# A minibinder against ribosome-binding factor A

The starting design was a 72-residue minibinder that laid its second strand alongside a strand of ribosome-binding factor A and its first helix against the target's C-terminal helix.

Target sequence: MPSIQHKRKEAAYLRAVSNIVLEEITNANVSLPTVTDAKLSNDGSHLNVYVTFSKNKEKSLEALIGTEGFVRSRLATIKVQRIVPAVHFKIDESADKGQRINNILEEIKNERKS

Starting binder sequence: QTETFYFDYKNEKEFKESLDFFLDELEKAKAEGKGKASLVAFVEKDEDGDYIYRVAFRYEGDLPARLKKKLQ

Computed backbone of the complex, before any changes:
Amino acid sequence: MPSIQHKRKEAAYLRAVSNIVLEEITNANVSLPTVTDAKLSNDGSHLNVYVTFSKNKEKSLEALIGTEGFVRSRLATIKVQRIVPAVHFKIDESADKGQRINNILEEIKNERKS
Amino acid sequence: QTETFYFDYKNEKEFKESLDFFLDELEKAKAEGKGKASLVAFVEKDEDGDYIYRVAFRYEGDLPARLKKKLQ
Repeated sequence: MPSIQHKRKEAAYLRAVSNIVLEEITNANVSLPTVTDAKLSNDGSHLNVYVTFSKNKEKSLEALIGTEGFVRSRLATIKVQRIVPAVHFKIDESADKGQRINNILEEIKNERKS
Repeated sequence: QTETFYFDYKNEKEFKESLDFFLDELEKAKAEGKGKASLVAFVEKDEDGDYIYRVAFRYEGDLPARLKKKLQ
């Protein structure tokens, strides 16, 4: 069970990664990304960042994965913990978060076509 | 000149309305060519397990007057 400190680190990294992604989205192959979660490994060396996209999930993920090194370098400038975790972007396929967000994005797309 | 705006919602309908608004603003920025807009959504859970939805909107350039009144 993660400690309070561990949960605080995860929340800090969720915000930081979301901001970095916001600042670095200039790629036409990345549809509107939604960052749904960040999970830090027990030893703090790996950060799994869960995302979904409005469309073209595979191509959008590939583009975002290409930024993992840059994202890690930006994380080095904040004071969350002593080591800087390696960043891994993954599609959120959870039934509660990923599905809910995808439904909202689909509703928006359908309303715009009408 | 770069400004970033954050909006938090507990309600999915309000979150959706916010996304819809800022998606329109992304299209306007592309059509006008005066600045660049970026949009990211993200989700947090509070300690009770309830979702907190956040919309982050970033604008590079001179913020249009219509947005200044609404966002500032």

The binder's Ala41 and Val43 made backbone hydrogen bonds to the target strand around Pro33 and Val35. The binder's helix covered target Ile104 and Ile108, with salt bridges on either side. All structures and binding outcomes described here were computed, and none was measured.

## The paired strands and the helix beside them

The outcome of glutamate in place of the binder's Ala41 was a predicted loss of binding against the starting design, which served as the baseline. Alanine had bonded to the target backbone and rested against target Thr34. With glutamate, no reliable complex emerged, perhaps because a long, charged side chain fitted poorly between the proteins.

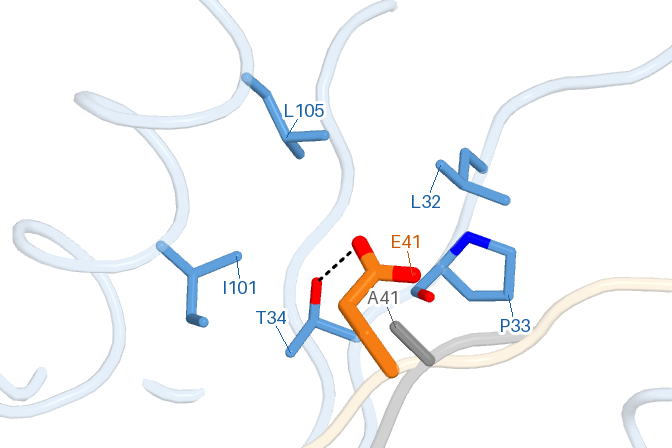
Glutamate (orange) in place of Ala41 (gray), with target residues including Pro33, Thr34 and Ile101 in blue. The close-ups each come from a single predicted structure, whose polar contacts are dashed; the text follows the consensus of the predictions, so the two can differ.

Given phenylalanine in place of Leu39 and glycine in place of Glu44, predicted binding dropped. Leu39 had touched target Leu32, while Glu44 had met target Leu14 and paired with target Arg15. The binder's placement became uncertain, and added bulk, a lost salt bridge or a looser strand could each have contributed.

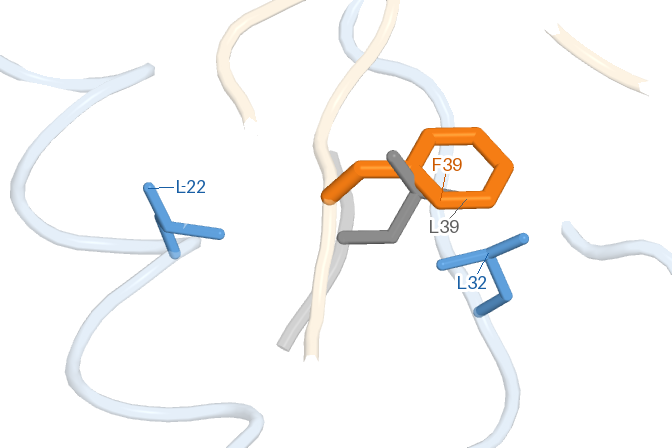
Phenylalanine in place of Leu39, near target Leu22 and Leu32.

Once isoleucine stood in place of Tyr6 and leucine in place of Lys16, the modelled interaction was undermined. Tyr6 had hydrogen-bonded to target Asn19, and Lys16 had formed salt bridges with target Glu107 and Glu111. Neither hydrocarbon replacement could supply such bonds, and the design found no convincing fit.

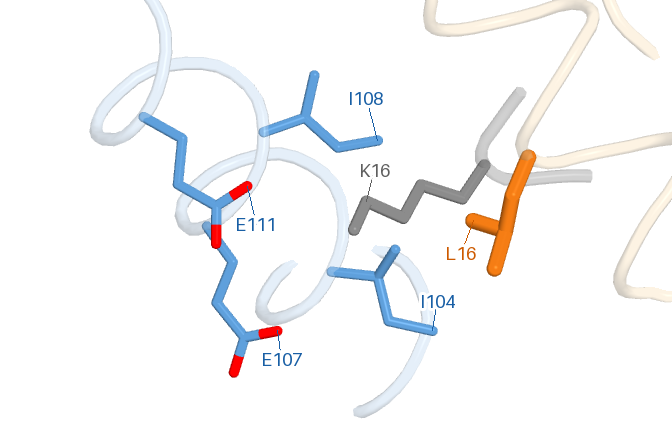
Leucine in place of Lys16, near target Ile104, Glu107, Ile108 and Glu111.

Histidine in place of Leu23, with lysine in place of Leu39, brought a large predicted loss of binding. Both leucines had lain against target Leu32, and Leu23 had also reached target Ile108 and Arg112. No dependable arrangement remained, suggesting that this largely greasy patch accepted polar groups poorly.

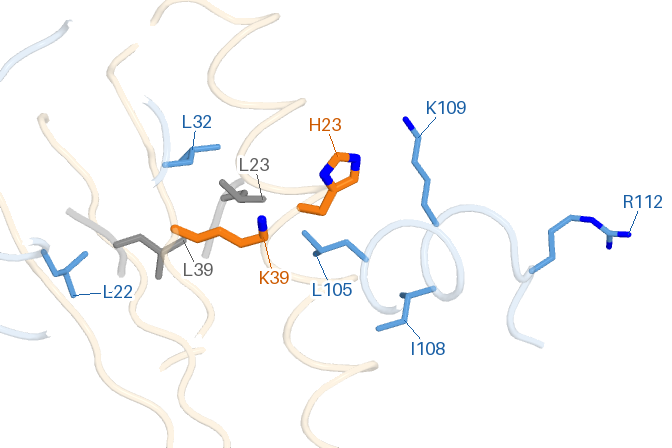
Histidine in place of Leu23 and lysine in place of Leu39, near target Leu22, Leu32, Ile108 and Arg112.

Computed binding fell with tryptophan in place of Asp20 and alanine in place of Val40. Asp20 had paired with target Arg112, despite the like charge of target Glu111 nearby, and Val40 had nestled among target Val21, Leu22 and Pro33. Losing either role might explain why the binder no longer docked reliably.

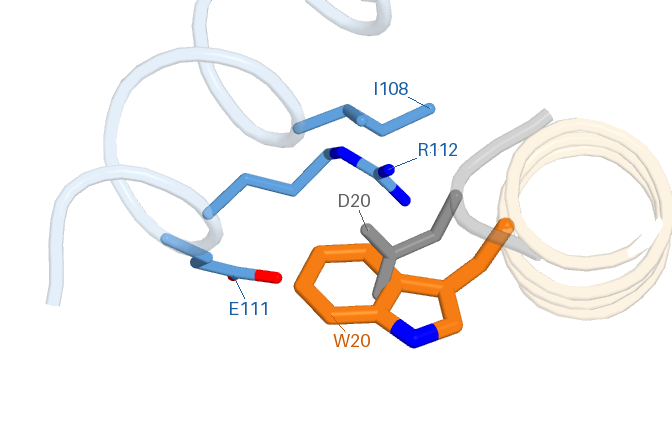
Tryptophan in place of Asp20, near target Ile108, Glu111 and Arg112.

## The polar rim

With leucine in place of Glu12, the predicted interaction was weakened. Glutamate had touched target Ile104 and formed a salt bridge with target Arg100. The new complex was poorly defined, which suggested that the charge pair was worth more than extra hydrophobic surface.

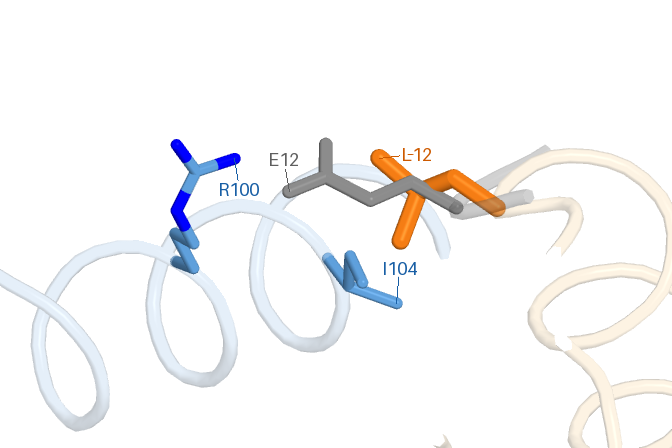
Leucine in place of Glu12, near target Arg100 and Ile104.

The result of glutamate in place of Leu23 and tyrosine in place of Arg58 was a loss of computed binding. Leu23 had covered target Leu32 and Ile108, and Arg58 had lain across target Leu22 and Glu23. Burying a carboxylate may have been costly, but with paired changes and no trustworthy structure, the cause stayed open.

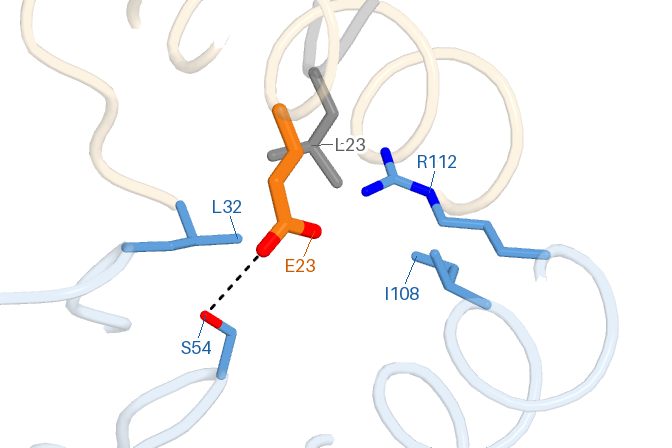
Glutamate in place of Leu23, near target Leu32, Ile108 and Arg112.

Expected binding declined given alanine in place of Tyr6 and tyrosine in place of Glu27. These changes removed the hydrogen-bonding partner of target Asn19 and a charge partner of target Arg112. Either could have helped orient the binder, whose position was now unresolved.

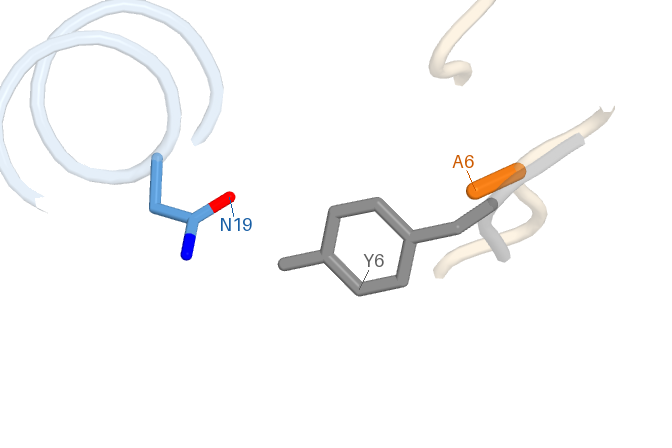
Alanine in place of Tyr6, near target Asn19.

## Along the target's C-terminal helix

Once alanine was put in place of Tyr9 and leucine in place of Val43, the predicted interaction stayed about as strong as before. Position 9 made no lasting target contact in either form. Leucine kept the backbone bond to target Val35 but exchanged target Ile101 for Thr36 and Lys97, while the binder's Glu44 left target Leu14. The trade appeared even, and the starting design remained the baseline.

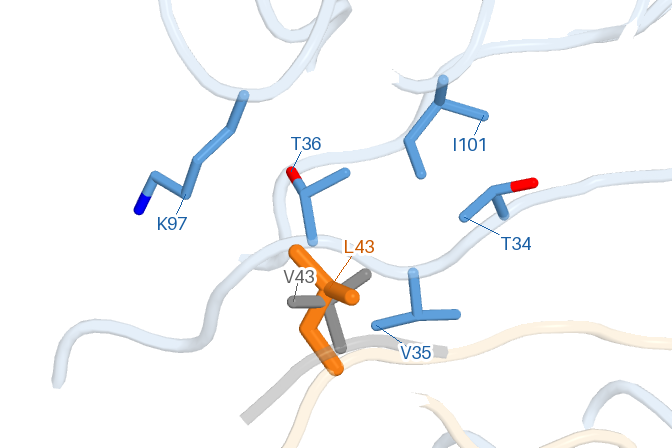
Leucine in place of Val43, near target Val35, Thr36, Lys97 and Ile101.

Serine in place of Lys16 led to a predicted loss of binding. Lysine had laid its carbon chain along target Ile104 and Ile108 and offered its charge to target Glu107 and Glu111. Short, neutral serine presumably filled neither role, and no clear binding mode was found.

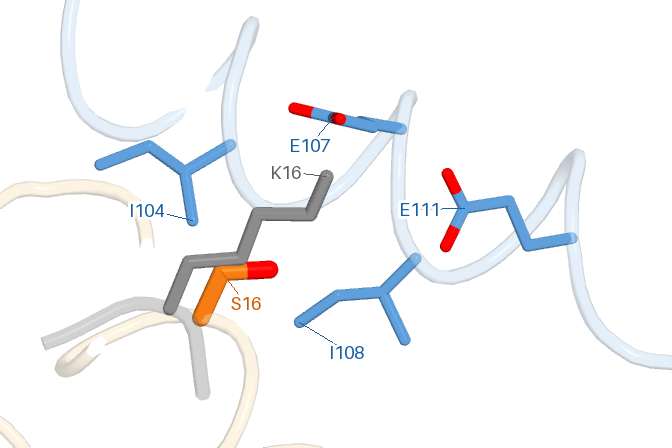
Serine in place of Lys16, near target Ile104, Glu107, Ile108 and Glu111.

Given isoleucine in place of Val43, predicted binding rose, and this design became the baseline. Isoleucine kept the backbone bond and reached target Thr36 and Lys97, as leucine had, but it also held target Ile101 and touched Arg100. Elsewhere, the binder's Ser38 gained a hydrogen bond to the backbone of target Leu22. Isoleucine probably combined leucine's reach with valine's branching next to the backbone, a shape that suits strands.

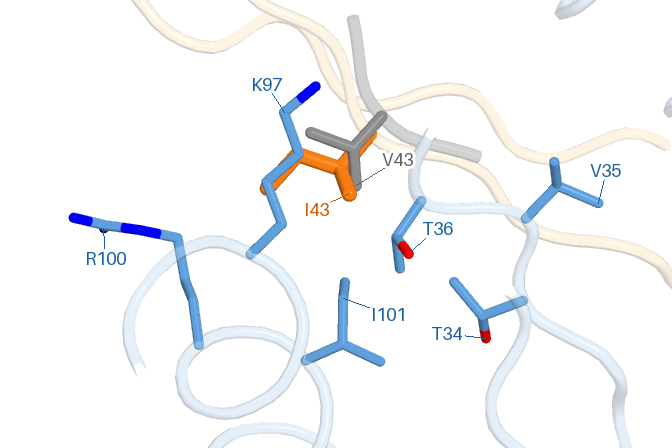
Isoleucine in place of Val43, near target Thr36, Lys97, Arg100 and Ile101.

## The sheet against the target's N-terminal helix

With aspartate in place of Glu17 and asparagine in place of Arg54, the modelled interaction was greatly strengthened. Both changes joined Ile43 in the baseline. Arg54 had sat close to target Arg15, positive against positive, whereas neutral asparagine only grazed it. The binder's Val40 and Tyr53 also settled onto target Pro33 and Ile101, respectively. Position 17 had no persistent target contact before or after, so relief of repulsion was the likelier cause, though neither change was tested alone.

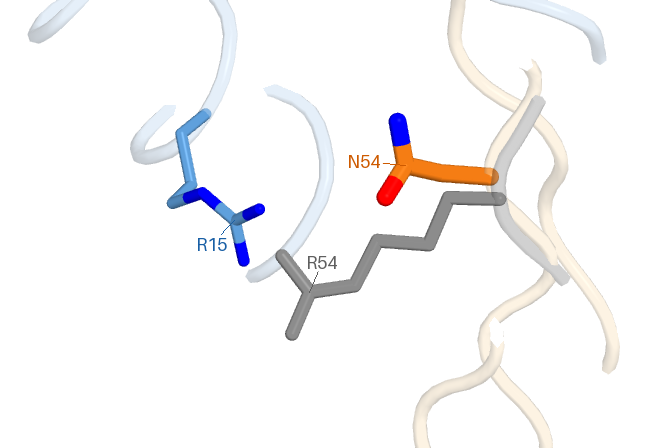
Asparagine in place of Arg54, near target Arg15.

The outcome of leucine in place of Arg58 was a large predicted loss against this new baseline. Both side chains rested on target Leu22 and Glu23, so the contacts did not explain the difference.

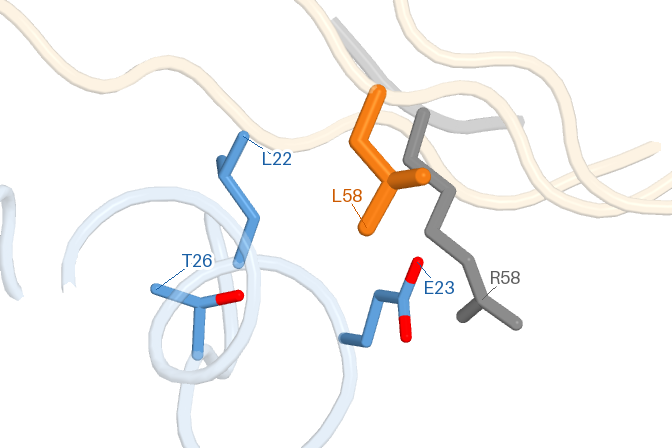
Leucine in place of Arg58, near target Leu22, Glu23 and Thr26.

Computed binding dropped with isoleucine in place of Phe42. The ring had spanned target Leu14, Arg15, Ser18 and Val35, of which isoleucine reached only Ser18. Neighbouring contacts shifted in both directions, but apparently did not make up for the broad aromatic face.

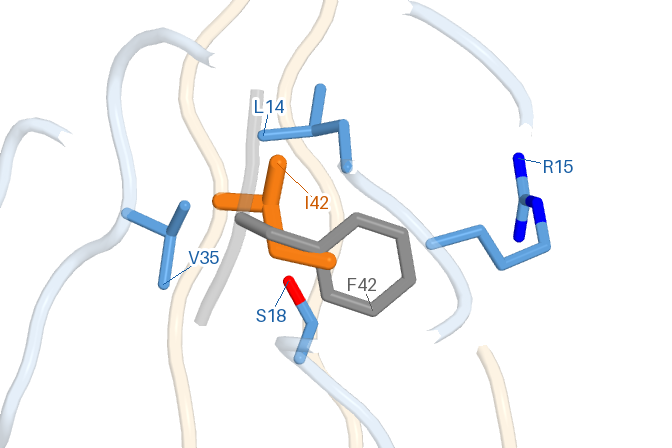
Isoleucine in place of Phe42, near target Leu14, Arg15, Ser18 and Val35.

## The second strand and the target loop

Once tryptophan stood in place of Leu39, the predicted interaction was severely undermined. Tryptophan still met target Leu32, but the binder's Val40 lost target Val21, even as its Leu19 gained target Ile108. The bulky ring may have disturbed the strand's seating, although these modest shifts hardly accounted for so large a loss.

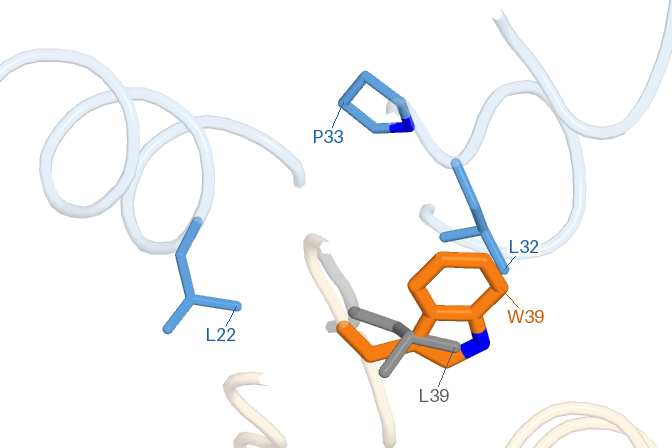
Tryptophan in place of Leu39, near target Leu22, Leu32 and Pro33.

Leucine in place of Val40, together with lysine in place of Glu44, produced a large loss of expected binding. Leucine kept most of valine's partners but missed target Val21. Lysine gave up the salt bridge to target Arg15 and merely brushed target Leu14, and the binder's Phe42 also parted from that arginine. Charge reversal was a plausible cause, but poorer packing could not be excluded.

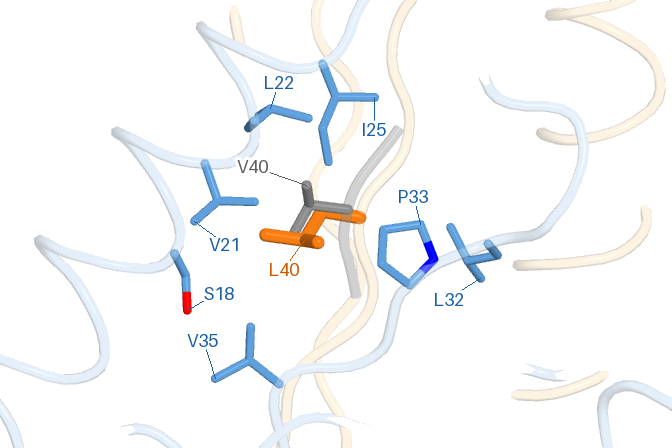
Leucine in place of Val40, near target Ser18, Val21, Leu22 and Pro33.

Predicted binding fell sharply given valine in place of Ser38. In the baseline, serine had hydrogen-bonded to the backbone of target Ile25. Valine brought more bulk and no hydroxyl, probably a poor match for the loop, and the binder could no longer be placed with certainty.

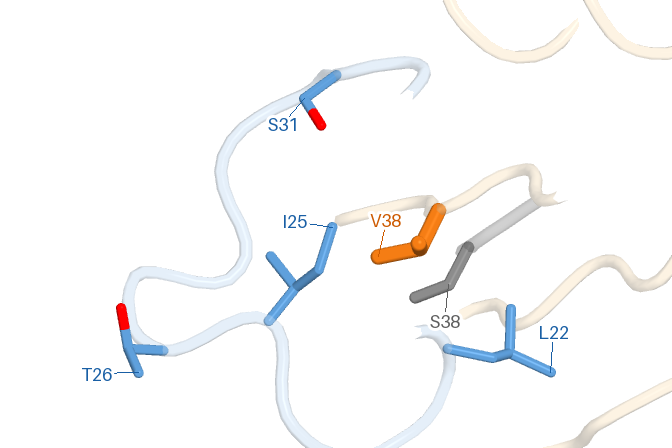
Valine in place of Ser38, near target Leu22, Ile25 and Thr26.

With threonine in place of Leu39 and glycine in place of Ala41, the modelled interaction was roughly preserved, and the baseline was kept. Threonine only skimmed target Leu22, Leu32 and Pro33, while glycine retained the backbone bonds but lost target Thr34. Contacts along the binder's helix shifted, perhaps in compensation: Asp24 gained a salt bridge to target Arg112, though Lys16 lost its bridge to target Glu107.

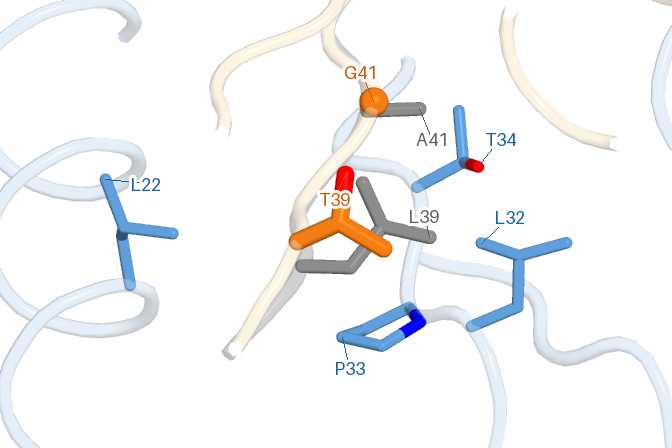
Threonine in place of Leu39 and glycine in place of Ala41, near target Leu22, Leu32, Pro33 and Thr34.

## The whole interface

The best design carried aspartate in place of Glu17, isoleucine in place of Val43 and asparagine in place of Arg54. It was predicted to bind far better than the start, with a confidently modelled interface.

Final binder sequence: QTETFYFDYKNEKEFKDSLDFFLDELEKAKAEGKGKASLVAFIEKDEDGDYIYNVAFRYEGDLPARLKKKLQ

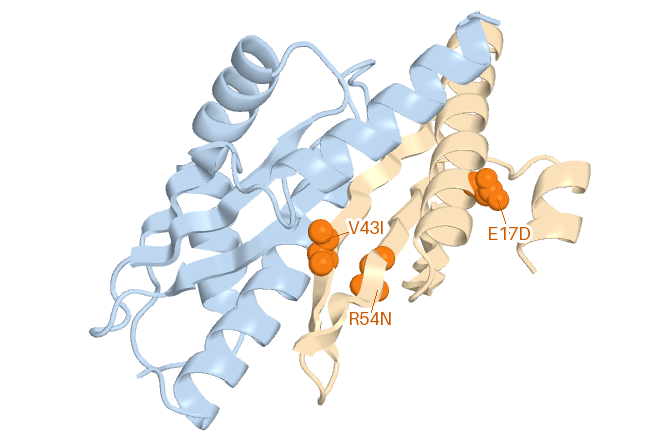
The final complex, with the target pale blue, the binder pale orange and its Asp17, Ile43 and Asn54 side chains as orange spheres.

The predictions favored a binder that paired its backbone with the target strand through positions 41 and 43, with a small residue at 41 and isoleucine at 43. Around this pairing they favored an aromatic ring at 42, a small hydrogen-bonding side chain at 38, modest bulk at 39 and arginine at 58. Leucine at 23 and valine at 40 also appeared useful, though only paired changes tested them.

At the rim, they favored complementary charges: Glu12 facing target Arg100, Lys16 facing target Glu107 and Glu111, and probably an acid at 44 with a neutral residue at 54 beside target Arg15. They argued against glutamate at 41, large rings at 39 and hydrocarbons in place of polar anchors, and, less directly, against charges near target Leu32 or positive side chains near target Arg15.